Engineer: The surface this nanobody covers is a helix, a neighbouring strand and nearby loops on KefF, the ancillary protein of a K+/H+ antiporter.

The target sequence is MKNILVLFSHPKFEKSRANVILVDKIKDKEGVTFHDLYERYPDFNIDVDAEKALMSAHDIIIFHHPFYWYSCPPLMKQWIDVVLEFGWAYGPNGTALQSKKCLNVITTGGSRELYCSQGSNSYSVTEFLRPFEQTANLCGMQYLPPFAVMGTHRIPIEELHAYAEQYDRLLDVLQQNLKRADVRGFSFINDIPQLQTTDKI

The starting binder is QVQLQESGGGLVQAGGSLRLSCVASGRITDSNFMVWFRQAPGKERKFVAAILFGKTYYAESVKGRFTISRDNAKNTVHLQMNSLKPEDTAVYYCHSENTRTGAAYWGKGTQVTVSS

Analyst: Numbering runs sequentially along each chain, with no antibody scheme. All structures and outcomes here are computed, and none has been tested experimentally.

Engineer: Binder Arg100, in CDR3, rests against target Asp28 and hydrogen-bonds to the Val32 backbone. Does Arg100 to Ser compromise binding relative to the parent sequence, our best design so far?

Analyst: Yes, severely, in the prediction. Serine bonds to target Asp28 and the Lys27 backbone instead, while binder Lys55 and Trp106 lose their links to target Asp59 and Asp47. Arginine's reach to Val32 may help seat the whole binder.

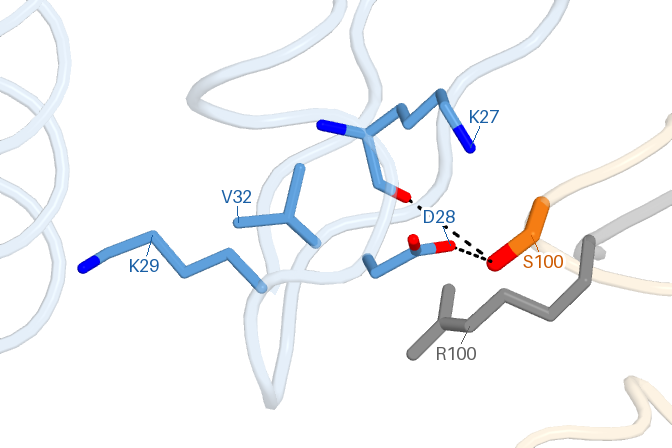
Arg100 to Ser near target Lys27, Asp28, Lys29 and Val32, with the old side chain gray, the new one orange and target residues blue. In every panel, a dashed line is a polar contact in that particular model; a bond that most other predictions lack is treated as absent in the text.

Engineer: Binder Val35, in CDR1, touches Ala53 on the target helix. With Val35 to Thr, would binding get stronger?

Analyst: No, it is predicted to weaken sharply, and no reliable pose emerges. Threonine is about valine's size, so the likely problem is a hydroxyl facing an alanine methyl that cannot bond with it.

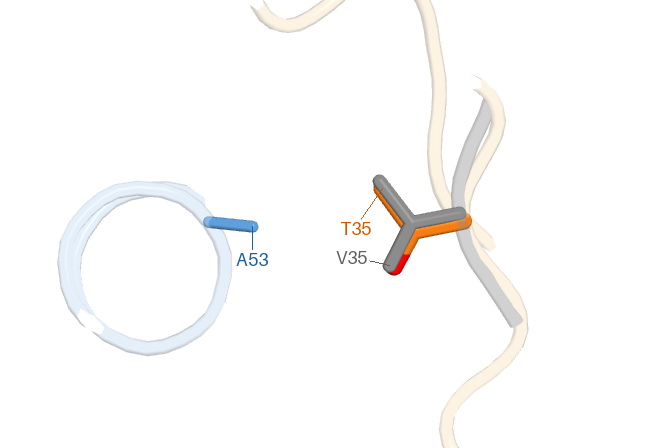
Val35 to Thr beside target Ala53.

Engineer: Binder Phe33, also in CDR1, covers target Ala53, Leu54 and Ala57. Can the Phe33 to Tyr mutant out-bind the parent sequence?

Analyst: No, it is predicted to fall far short. Its placement is uncertain, but this nonpolar patch probably tolerates neither extra length nor a polar tip.

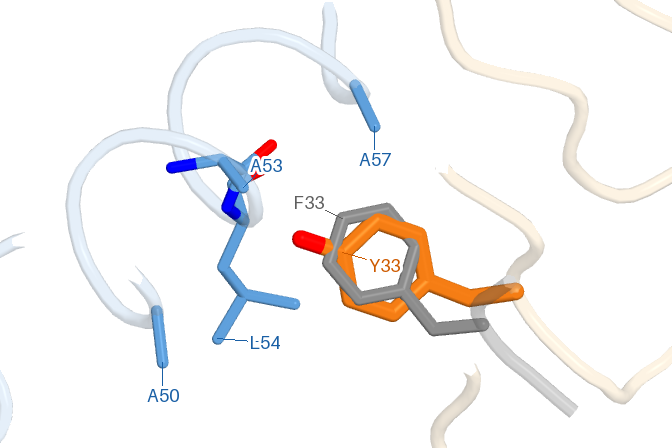
Phe33 to Tyr with target Ala50, Ala53, Leu54 and Ala57.

Engineer: Binder Ala104, in CDR3, only grazes target Arg40. Is Ala104 to Gly likely to harm binding?

Analyst: Yes, it is predicted to be harmful. Glycine makes no lasting contact, though binder Glu97 and Arg100 gain salt bridges to target Arg40 and Asp28. The contacts don't explain the loss; perhaps glycine loosens the loop.

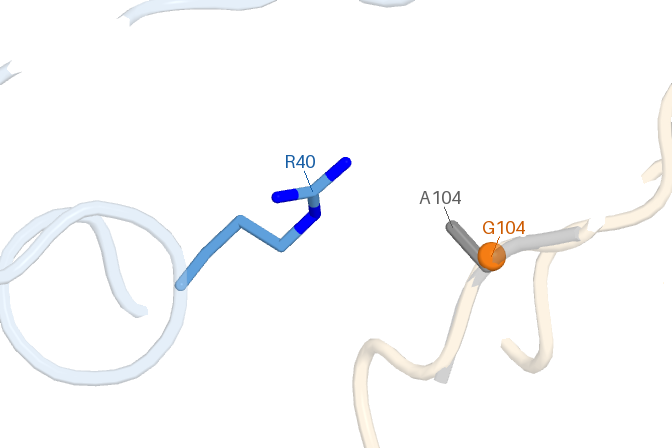
Ala104 to Gly near target Arg40.

Engineer: Binder Leu52, in CDR2, leans on target His58. Does Leu52 to Gln compromise binding?

Analyst: Yes, modelled binding drops. Glutamine hydrogen-bonds to target Thr33, and CDR3 gains contacts. But binder Phe53 leaves target Asn3 and Gly31, and Lys55 loses its salt bridge, suggesting that leucine keeps CDR2 in position.

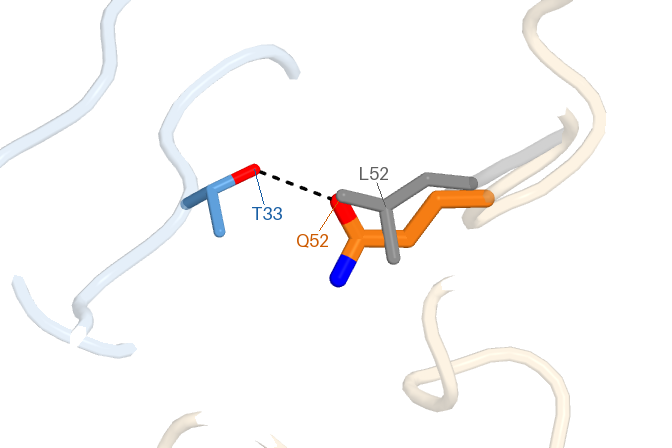
Leu52 to Gln near target Thr33, with the old binder laid onto the new pose.

Engineer: Binder Phe53, in CDR2, lies against target Asn3, Gly31 and Val32. Would Phe53 to Val strengthen binding?

Analyst: No, predicted binding becomes much weaker, with no dependable pose. Valine is hydrophobic too, but probably too short to span those residues as a flat ring does.

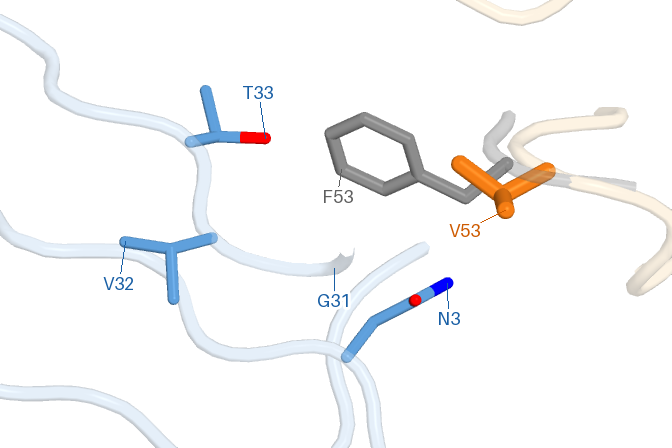
Phe53 to Val with target Asn3, Gly31, Val32 and Thr33.

Engineer: Binder Tyr57, in CDR2, contacts target Ser56 and Ala57, and hydrogen-bonds to Asn3 and the Ala57 backbone. Can the Tyr57 to Thr mutant out-bind the parent sequence?

Analyst: Yes, by a wide predicted margin, so it becomes the parent sequence. Threonine keeps only the Ser56 contact, and binder Phe47 loses its own contact there. Those losses don't explain the gain, though a compact side chain may fit the helix end more easily.

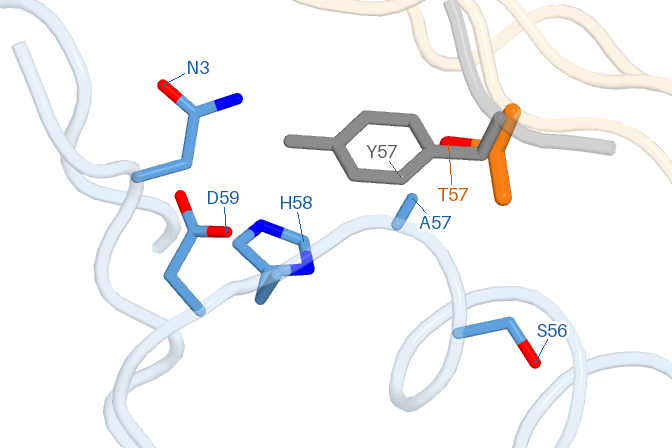
Tyr57 to Thr with target Asn3, Ser56, Ala57, His58 and Asp59.

Engineer: With Thr57 in place, binder Phe53 still meets target Asn3, Gly31 and Val32. Is Phe53 to Tyr likely to be harmful?

Analyst: Yes, the predicted harm is large. Tyrosine still touches Asn3 and Gly31, and hydrogen-bonds to Thr33 and the Val32 backbone. Binder Arg100 loses its bond to that backbone, so the two may compete.

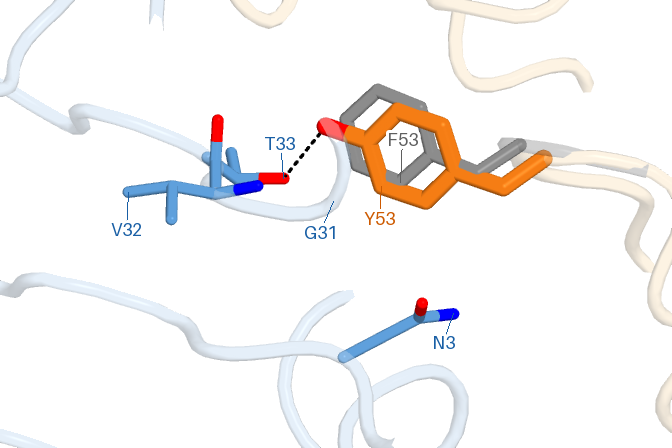
Phe53 to Tyr with target Asn3, Gly31, Val32 and Thr33.

Engineer: Binder Thr57 sits against target Ser56. Does Thr57 to Ser compromise binding?

Analyst: Yes, heavily, as modelled. Serine merely brushes target Ser56 and Ala57. Smallness alone is not enough, then: threonine's methyl probably supplies a snug contact or steadies the backbone without tyrosine's bulk.

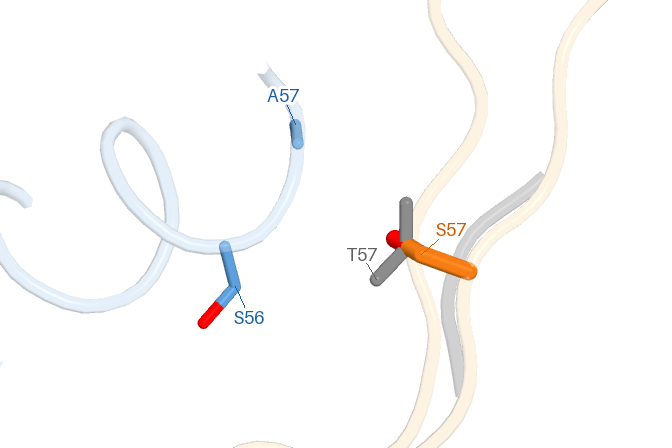
Thr57 to Ser beside target Ser56 and Ala57.

Engineer: Binder Phe33 still covers target Ala53, Leu54 and Ala57. If the binder carried Phe33 to Leu, would binding get stronger?

Analyst: Yes, it is predicted to strengthen, and Leu33 joins Thr57 in the parent sequence. Leucine retains Ala53 and Leu54, while binder Leu52 reaches target Ala57 and Phe47 regains Ser56. Binder Glu97 loses its hydrogen bond to target His35, but also a repulsive approach to Glu51, while binder Glu44 nears the like-charged target Glu85. A smaller hydrophobe may let its neighbours settle against the helix.

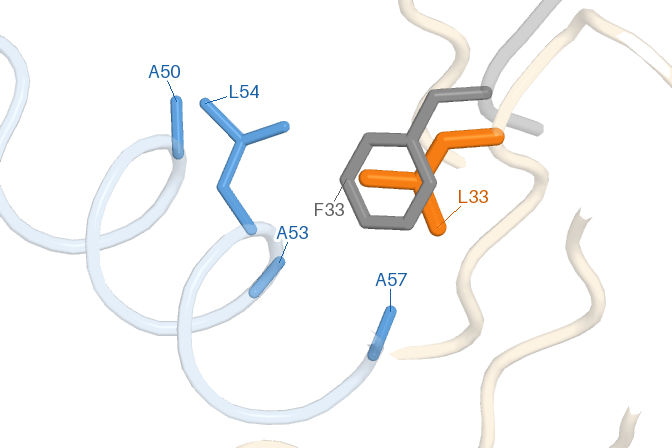
Phe33 to Leu with target Ala50, Ala53, Leu54 and Ala57.

Engineer: Binder Leu33 now touches target Ala53 and Leu54. Can the Leu33 to Glu mutant out-bind this parent sequence?

Analyst: No, it trails far behind in the prediction and has no trustworthy pose. Burying a carboxylate against nonpolar side chains probably strips away its water with nothing in return.

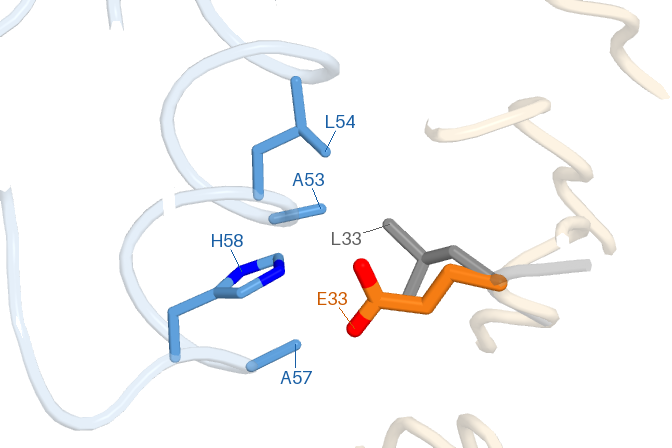
Leu33 to Glu with target Ala53, Leu54, Ala57 and His58, the mutant laid onto the earlier design's pose.

Engineer: Binder Arg100 still hydrogen-bonds to the target's Val32 backbone. Is Arg100 to Leu likely to be harmful?

Analyst: Yes, very harmful by prediction. Leucine finds no stable contact. Serine is too short and leucine cannot donate a side-chain hydrogen bond, so the position seems to need both reach and a donor.

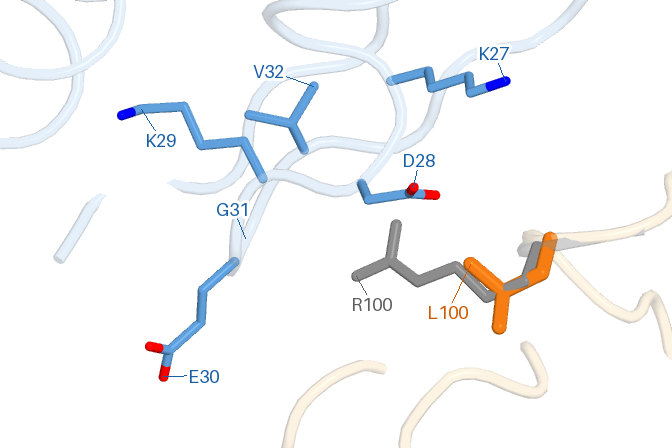
Arg100 to Leu beside the target stretch from Lys27 to Val32.

Engineer: Binder Phe53 keeps its contacts with target Asn3, Gly31 and Val32. With Leu33 present, does Phe53 to Tyr compromise binding?

Analyst: Yes, predicted binding falls, though less steeply than before. Tyrosine makes the same contacts as last time, but binder Arg100 keeps its bond, so competition cannot be the whole explanation. The hydroxyl's bonds may not repay the cost of leaving water.

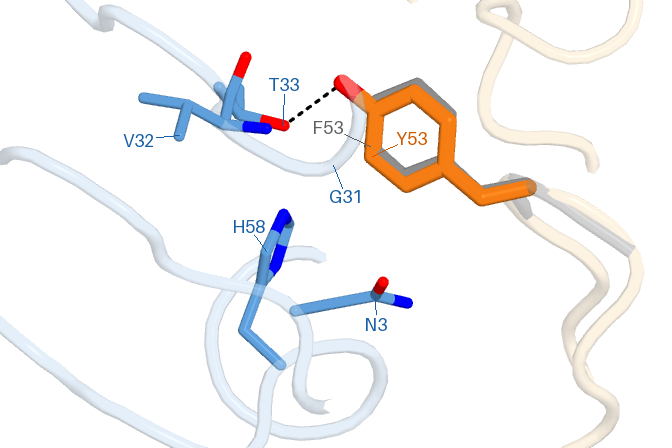
Phe53 to Tyr with target Asn3, Gly31, Val32, Thr33 and His58.

Engineer: Binder Lys55, in CDR2, forms a salt bridge with target Asp59 and hydrogen-bonds to the Met1 backbone. Would Lys55 to Ala strengthen binding?

Analyst: No, it is expected to weaken greatly. Alanine makes neither link and only skims target Asn3. Lysine's long, charged side chain likely ties CDR2 to both partners at once.

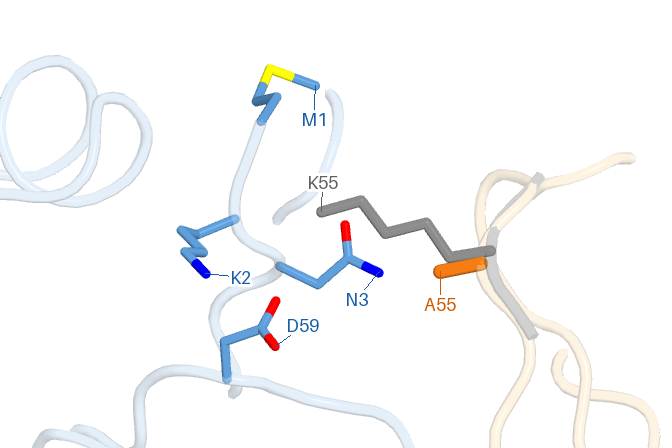
Lys55 to Ala with target Met1, Lys2, Asn3 and Asp59.

Engineer: Consider binder Phe53 again, against target Asn3, Gly31 and Val32. Can the Phe53 to Ser mutant out-bind the parent sequence?

Analyst: No, its predicted binding is far poorer. Serine holds no steady contact, and binder Leu52 and Arg100 lose target Ala57 and Val32. Alongside valine and tyrosine, this suggests the site prefers a broad, wholly nonpolar ring.

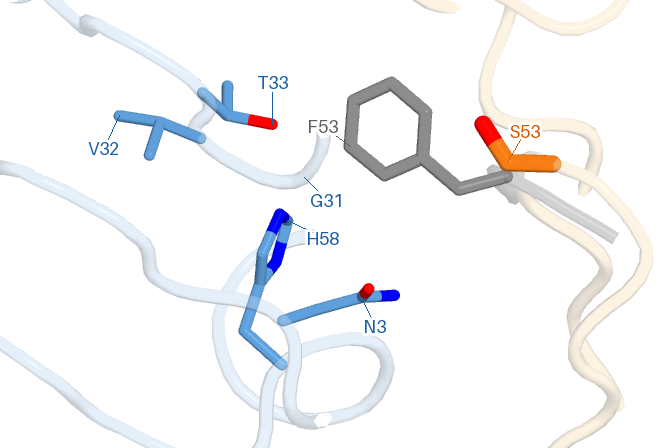
Phe53 to Ser with target Asn3, Gly31, Val32, Thr33 and His58.

Engineer: Binder Val35 still touches target Ala53. Is Val35 to Trp likely to harm binding?

Analyst: Yes, the predicted loss is large. Tryptophan meets target Ala50 and Leu54 instead, and the binder docks differently. The indole is probably too bulky for a spot that also disfavors threonine's polarity.

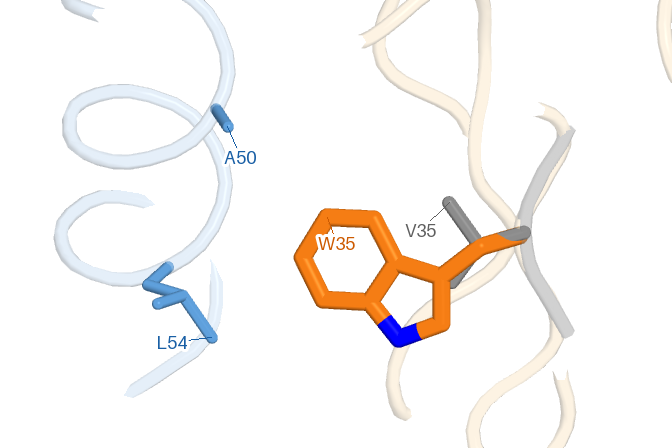
Val35 to Trp with target Ala50 and Leu54, the old binder laid onto the new pose.

Engineer: Which design comes out best overall?

Analyst: The one carrying Tyr57 to Thr and Phe33 to Leu. It is predicted to bind far better than the start, with a confidently modelled interface.

Its sequence is QVQLQESGGGLVQAGGSLRLSCVASGRITDSNLMVWFRQAPGKERKFVAAILFGKTTYAESVKGRFTISRDNAKNTVHLQMNSLKPEDTAVYYCHSENTRTGAAYWGKGTQVTVSS

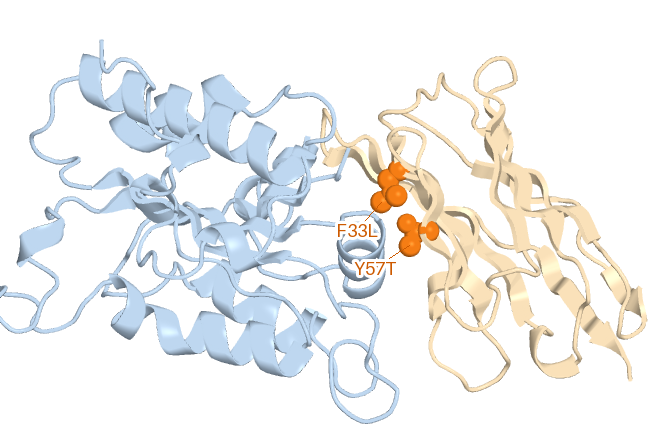
The whole final complex, with the target pale blue, the binder pale orange and the side chains that differ from the start as orange spheres.

Engineer: What does this target want from a binder?

Analyst: The predictions favor modest, nonpolar side chains against the target helix: binder Leu33 and Val35 at Ala53, and Leu52 by Ala57 and His58. They favor phenylalanine at binder position 53, across target Asn3, Gly31 and Val32. Long, positive donors suit the edges, with binder Lys55 reaching Asp59 and Met1, and Arg100 reaching the Val32 backbone. Threonine is preferred at binder position 57, though it has no firm contact in the final model, and alanine beats glycine at 104.

Binder framework residues Phe37, Arg45, Phe47 and Trp106 also meet the target between Asp47 and Ser56, but no mutant tests them. The predictions argue against polar groups or extra bulk at binder positions 33 and 35, shortening Phe53, Lys55 or Arg100, and trading a good nonpolar fit for more hydrogen bonds.